How can a small helical protein hold on to a surface where greasy and polar chemistry lie side by side? That is the problem posed by this site on a Velvet domain-containing protein from Sordariaceae. Its strands display leucines, a cysteine and a tryptophan among polar neighbours, while the surrounding loops add charges and exposed backbone. Any polar group that a binder covers gives up water and may need a new partner.

The target sequence is: MSTSTSGGASFVVQPPEFILTEQNINILAVVRYGPLPPTLLPEDLHALLCLGNPDAKPLADRTVYPVQTGQGLAVTGVALPGEEDRHGAPYAFFLFHNAKFPKEGNYKVGISINEDKIDLTNLAQLWSREFTVGEVAGDMRRSPGEQRIIDKLKDAGVFGAN

The starting design, a 76-residue minibinder, is: DSEAFEFLLKMLKFFDDFGIEFDVDDDDDEEEVAKKAKETAEEKLEEEEKSGGGKFNDKIWIMLNFLLNFVKNMLQ

Co-folded model of the target and the binder:
């Protein structure tokens, strides 16, 4: 029904509800921020990811964290063709990919969207739906709307960027 | 790499305005800065838990959590 939304940010792709321990998750989440005013460029925005408990608070066990590979630690925003608001203003999209979770548990991921210029300015913070890391495999199928966004991110070259 | 390290330094500067000091030297390399930032962030979050919360506003608490996760990923 409702997506998790905060300060103009929302999840376009939520984390899978069930993740196998140590499973490499090619697409963990996609977040959208905007629409962007004319003074704000997607490339000036960076998003951070953290792990939290289902109450969106720090984990009691601070040795638990997602392992990300092949991706920068601060994800740069990108505009996607055809994904503007009704007035033509773009959105910034942030892809979190190549993650795995070494420890069983129930988690959320938190996302912080920041303007990265001379100084860092926090623009929005939001939390994903709860997901379970364990011995149950999740359904990784995407809706047509989600797949459209994923395909555009692939065309923009953000997968395997390095 | 250098972009990640620049971003880390900007995060540490963000906290400076809130009286959270990271004991890093100009001579420290990326790994050393990340380790010190991790230790400081863990210490501050632990202090917040022991005091029963309310010492930091929500923005600071959440940003400390992001910093901690960021540096853990740098260090693996």
């Amino acid at each position: 029904m409702s997506t998790s939304t905060s300060g103009g940010a929302s999840f376009v792709v939520q984390p899978p509800e069930f993740i196998l321990t140590e499973q490499n998750i090619n697409i963990l989440a996609v977040v959208r921020y905007g629409p962007l005013p004319p003074t704000l460029l997607p490339e000036d925005l960076h998003a951070l990811l953290c792990l939290g408990n289902p109450d969106a608070k720090p984990l009691a066990d601070r040795t638990v964290y997602p392992v990300q590979t092949g991706q920068g630690l601060a994800v740069t925003g990108v505009a996607l063709p055809g994904e503007e608001d009704r007035h033509g203003a773009p959105y910034a999209f942030f892809l979190f990919h190549n993650a795995k979770f070494p420890k069983e548990g129930n988690y959320k991921v938190g996302i912080s969207i920041n303007e990265d210029k001379i100084d860092l300015t926090n623009l929005a913070q939001l939390w994903s739906r709860e997901f379970t890391v364990g011995e149950v495999a999740g359904d990784m199928r995407r809706s047509p709307g989600e797949q459209r966004i994923i395909d555009k991110l692939k065309d923009a070259g953000v997968f395997g960027a390095n | 790499d250098s972009e990640a390290f620049e971003f880390l330094l900007k995060m540490l500067k963000f906290f400076d305005d809130f009286g959270i000091e990271f004991d890093v030297d100009d001579d420290d390399d990326e790994e050393e800065v990340a380790k010190k930032a991790k230790e400081t962030a863990e210490e501050k979050l632990e202090e917040e838990e022991k005091s029963g919360g309310g010492k930091f506003n929500d923005k600071i608490w959440i940003m400390l959590n992001f910093l901690l996760n960021f540096v853990k990923n740098m260090l693996q």

All structures here are predictions, and each effect on binding is computed from the modelled interface rather than measured. Every variant is built on the working design, the best one so far.

What happens with I62→W, on the binder's third helix? The swap is predicted to be deleterious, so I62 stays. Isoleucine rests against target Q125, whereas the tryptophan variant cannot be placed reliably on the target. The large indole may be hard to accommodate, though there are no dependable contacts to confirm this.

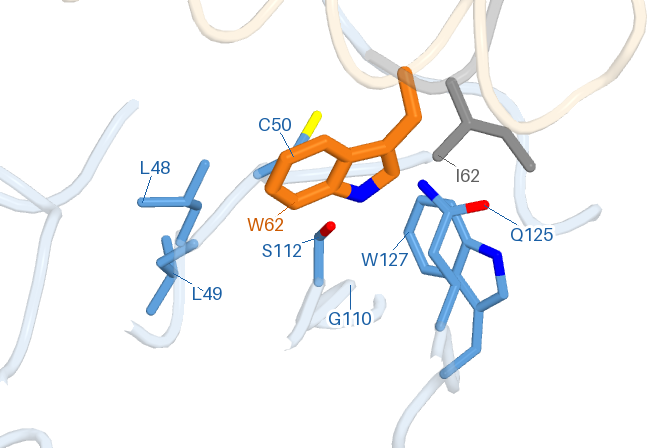
Binder I62→W near target C50, Q125 and W127, with the old side chain in gray, the new one in orange and target residues in blue. Only one of the repeated predictions is pictured each time, with dashes for its possible hydrogen bonds; the text counts only contacts that most of the models share.

How does the design respond to L68→S, further along that helix? The predicted effect is neutral, and L68 remains. Leucine only grazes target R62, while serine's hydroxyl forms a hydrogen bond with it. Other contacts appear too, but binder K13 loses its salt bridge to target D119, so gains and losses may cancel.

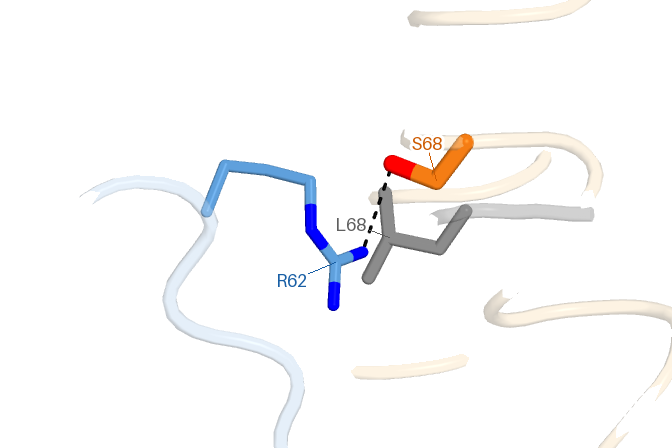
Binder L68→S beside target R62.

What does F7→E do in the first helix? It is predicted to be deleterious and is dropped. The phenylalanine lies among target H46, L48, A74, D116 and L120, and with glutamate no convincing complex emerges. A carboxylate probably suits neither the leucines nor the like charge of D116.

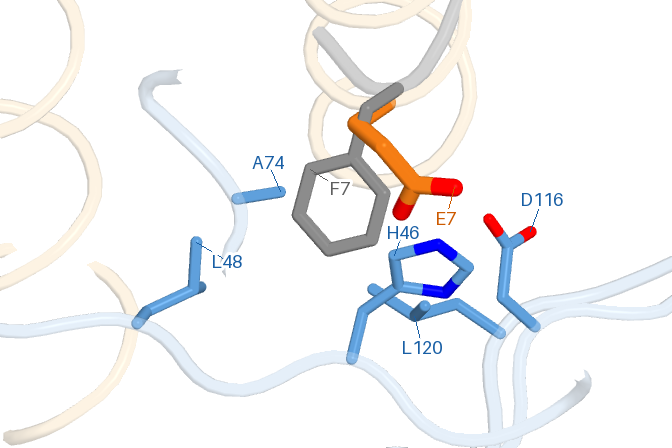
Binder F7→E, overlaid on the earlier pose, among target H46, L48, A74, D116 and L120.

And what of I62→F? This swap is predicted to be beneficial and enters the working design. Where isoleucine meets only target Q125, phenylalanine also reaches L48, C50, G110, I111, S112 and W127. The binder shifts, bringing its N69 against target R62. A flat ring plausibly uses the room above target G110, which has no side chain, reaching further than isoleucine without tryptophan's bulk.

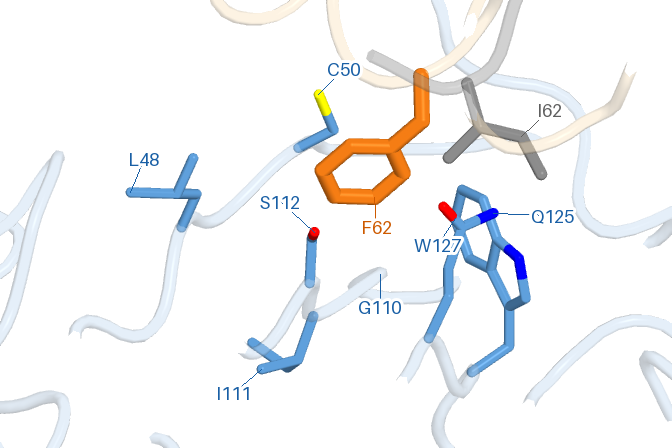
Binder I62→F with target L48, C50, G110, S112, Q125 and W127.

One helical turn away, what follows from F66→M? The prediction is strongly beneficial, and M66 is carried forward. In the working design, F66 touches target L48 and L73, having left the strand patch it covers at the start. With methionine the binder shifts again, and position 66 lies across target L48, L49, C50, G110, I111 and S112. Binder F7 and F14 also pick up target H46 and L120, respectively. A flexible chain may share this patch with binder F62 more easily than another rigid ring can.

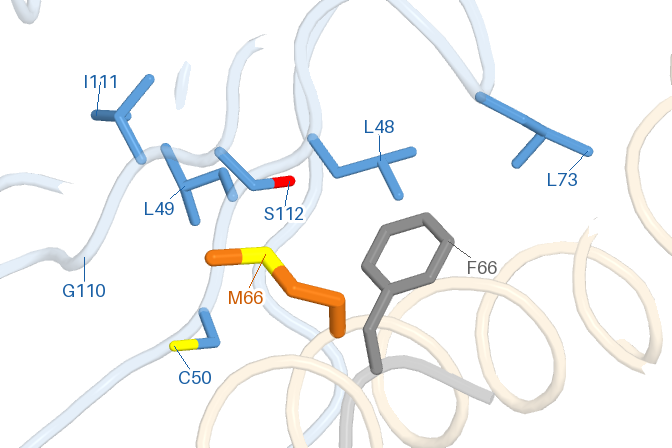
Binder F66→M with target L48, L49, C50, L73 and S112.

Does M63→I, also in the third helix, change anything? It is predicted to be strongly deleterious, so methionine stays. M63 lightly brushes target L48, S112, N114, L120, N122 and Q125, and isoleucine no longer reaches the leucines. Such faint contacts hardly explain so large an effect, although a shorter, branched side chain might fit less well among its neighbours.

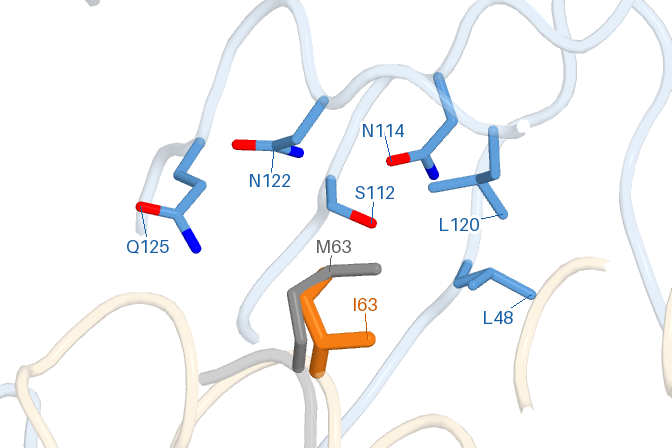
Binder M63→I near target L48, N114, L120 and N122.

Where does N65→L lead on the same helix? This variant is predicted to be neutral and is set aside. Both side chains sit against target C50 and P58, but leucine cannot make asparagine's hydrogen bond to target Y65. A better match to the nonpolar surface may just repay that loss.

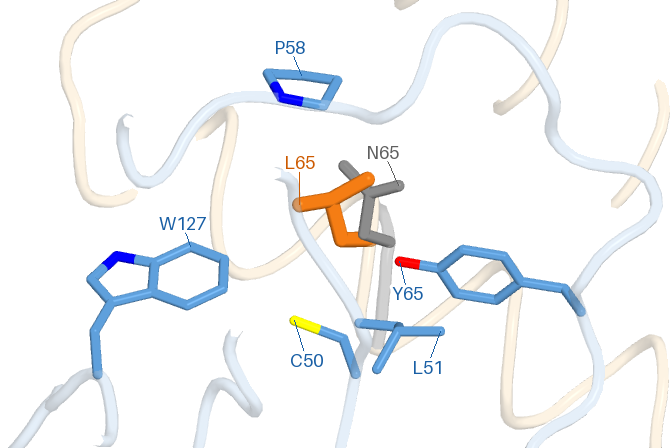
Binder N65→L beside target C50, P58 and Y65.

What if F7→T/F14→Y/F62→L are made together? The combination is predicted to be strongly deleterious, and none of it is kept. In the first helix, T7 retains only glancing contact with target H46 and D116, and Y14 eases away from target L120. In the third, L62 still meets target Q125 and W127 but gives up G110, I111 and S112. Thinner packing on both helices is the likely cause, though the blame cannot be divided among the swaps.

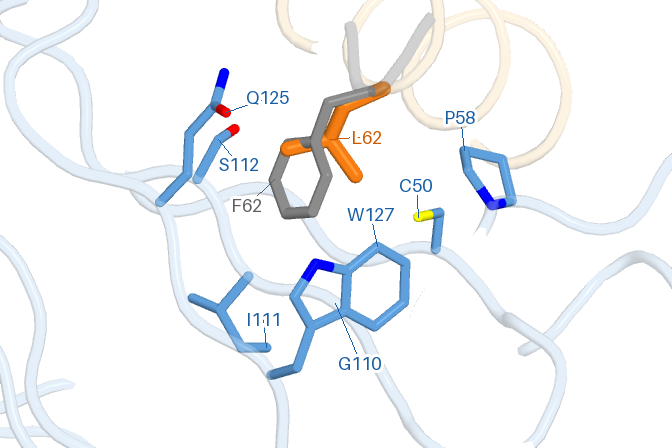
Binder F62→L with target G110, I111, S112, Q125 and W127.

How does K72→T fare, near the end of the third helix? It comes out neutral in the prediction, leaving K72 in place. Threonine loses lysine's hydrogen bond to the backbone of target R62 but still leans on target Y65 and P66. That bond may be worth little, since water can satisfy both partners.

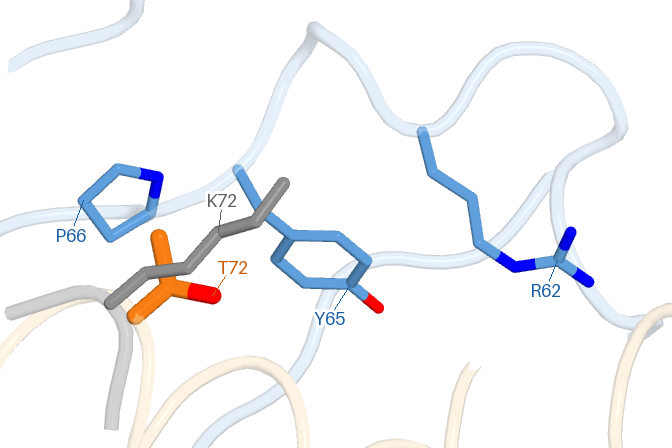
Binder K72→T next to target R62, Y65 and P66.

What is the effect of F62→K? It is predicted to be strongly deleterious, and F62 is retained. The ring covers target G110, I111, S112, Q125 and W127, while the lysine variant has no trustworthy docking arrangement. Lysine offers length but no flat face, and its charge would presumably be costly to bury in a patch with no acidic partner.

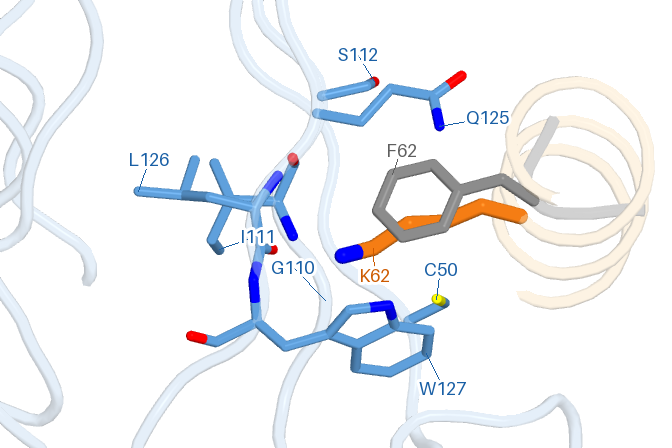
Binder F62→K, overlaid on the earlier pose, near target G110, S112, Q125 and W127.

How do K59→E/N65→L/M66→I play out along the third helix? Together they are predicted to be beneficial, and all three join the working design. E59 stays against target N122 and forms a hydrogen bond to Q125 through its own backbone. L65 trades the bond to target Y65 for contact with target W127, which binder W61 now reaches as well. I66 keeps target L48, L49, C50 and S112 while releasing G110 and I111. Fuller cover of W127 may outweigh this and the contacts lost at target R62 and L73. No single swap can take the credit, and N65→L alone is predicted to be neutral.

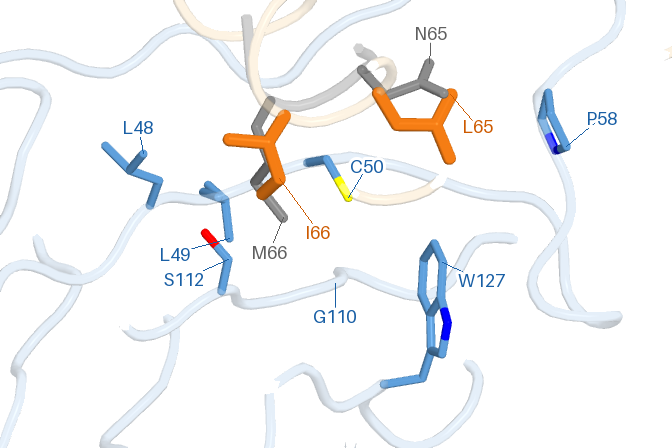
Binder M66→I and N65→L with target L48, C50, P58, S112 and W127.

Back in the first helix, what comes of M11→Q? A strongly deleterious effect is predicted, so M11 stays. Either residue only skims target L48 and L120, although binder E59 loses its backbone hydrogen bond to target Q125 in the variant. The local contacts do not explain the result. Perhaps a polar amide disturbs the nonpolar packing that positions the binder's helices.

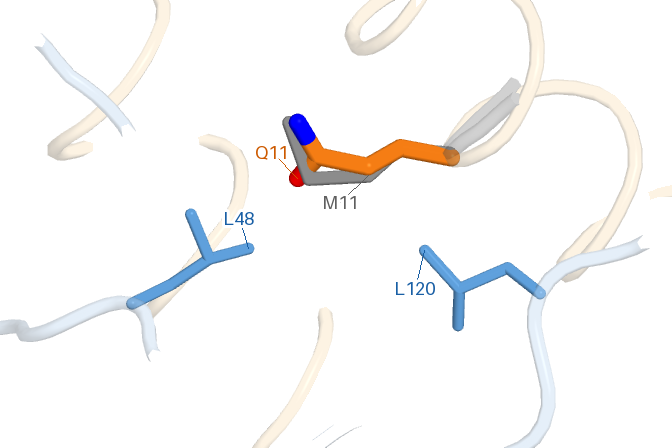
Binder M11→Q near target L48 and L120.

What about N69→T in the third helix? The swap is predicted to be neutral and is not adopted. Asparagine forms hydrogen bonds with target Q68 and the backbone of L49. Threonine makes neither, yet still nestles against target L49, C50 and P66, and binder L45 gains contact with target R62. Filling this space may matter more than those particular bonds.

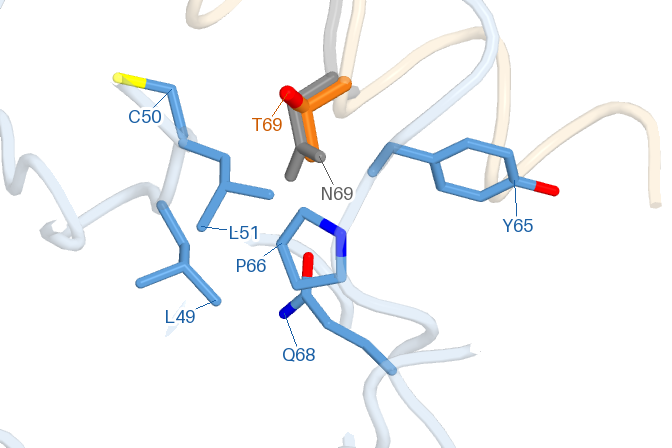
Binder N69→T among target L49, C50, P66 and Q68.

What results from E49→L/W61→Y/F70→Y? This set is predicted to be strongly deleterious and is discarded. In the working design, E49 on the second helix forms a salt bridge with target R62, W61 lies against target P58 and W127, and F70 meets target L48 and L73. The variant cannot be positioned with any certainty. Losing the charge pair, shrinking a ring or putting a hydroxyl beside leucines could each contribute, and their effects cannot be separated.

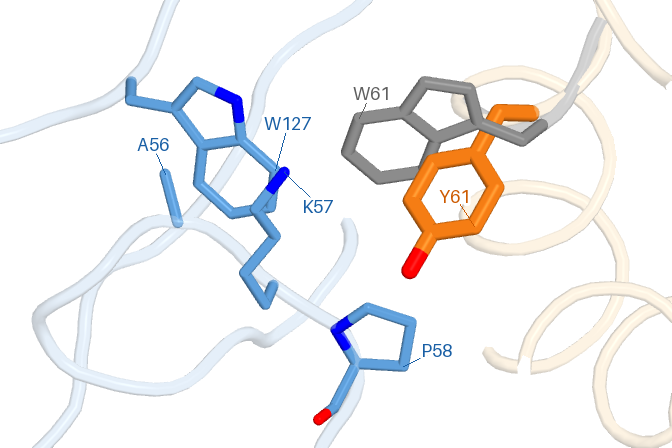
Binder W61→Y, overlaid on the earlier pose, near target A56, K57, P58 and W127.

How does F70→V behave as a single swap? The prediction is strongly deleterious, so F70 remains. Valine scarcely reaches target L48 and L73, which the ring covers, and binder W61 loses touch with target W127. Being hydrophobic is apparently insufficient here, as the side chain also has to span the gap.

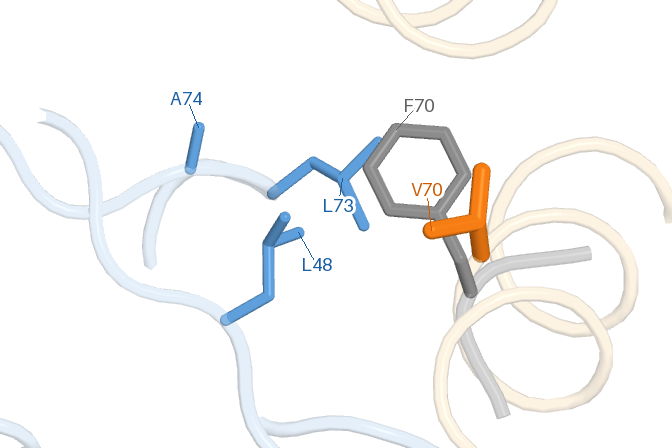
Binder F70→V with target L48, L73 and A74.

What does M74→R bring, a turn further on? It is predicted to be strongly deleterious, and M74 is kept. Arginine actually makes fuller contact with target L73 than methionine does, so contact alone does not explain the outcome. A charge placed beside a leucine, with no salt bridge in return, may cost more than the packing gains.

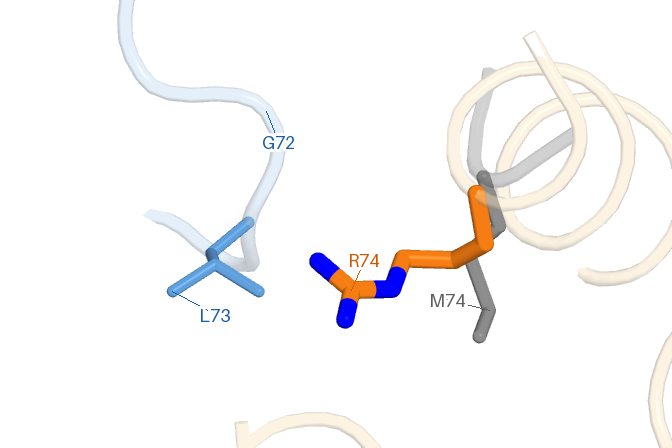
Binder M74→R beside target G72 and L73.

The best design overall carries K59→E/I62→F/N65→L/F66→I, with position 66 passing through methionine on the way. Its interface is modelled with confidence, and it is predicted to bind far better than the start.

Its sequence is: DSEAFEFLLKMLKFFDDFGIEFDVDDDDDEEEVAKKAKETAEEKLEEEEKSGGGKFNDEIWFMLLILLNFVKNMLQ

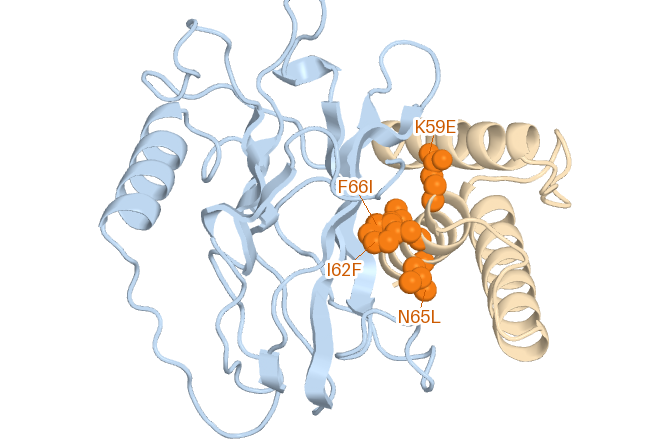
The whole final complex, with the target in pale blue, the binder in pale orange and side chains that differ from the start as orange spheres.

For this target, the predictions favor a closely fitted nonpolar face on the binder's third helix. Position 62 does best with phenylalanine, lying over target G110, S112 and W127. Beside that ring, position 66 does better with a nonaromatic hydrophobe, either methionine or, together with E59 and L65, isoleucine. Binder W61 and L65 cover target P58 and W127, while F70 supplies the reach to target L48 and L73. On the first helix, the predictions favor an aromatic F7, and they favor methionine at binder positions 11, 63 and 74 over the replacements tried, despite its light contacts.

Around this core, binder K10 and E49 pair with target D116 and R62, though neither is tested alone, and the hydrogen bonds from binder 69 and 72 can be given up with little predicted cost. The changes to avoid are charges like those tried at 7, 62 and 74, tryptophan at 62, a polar amide at 11, and shorter, branched side chains at 63 and 70.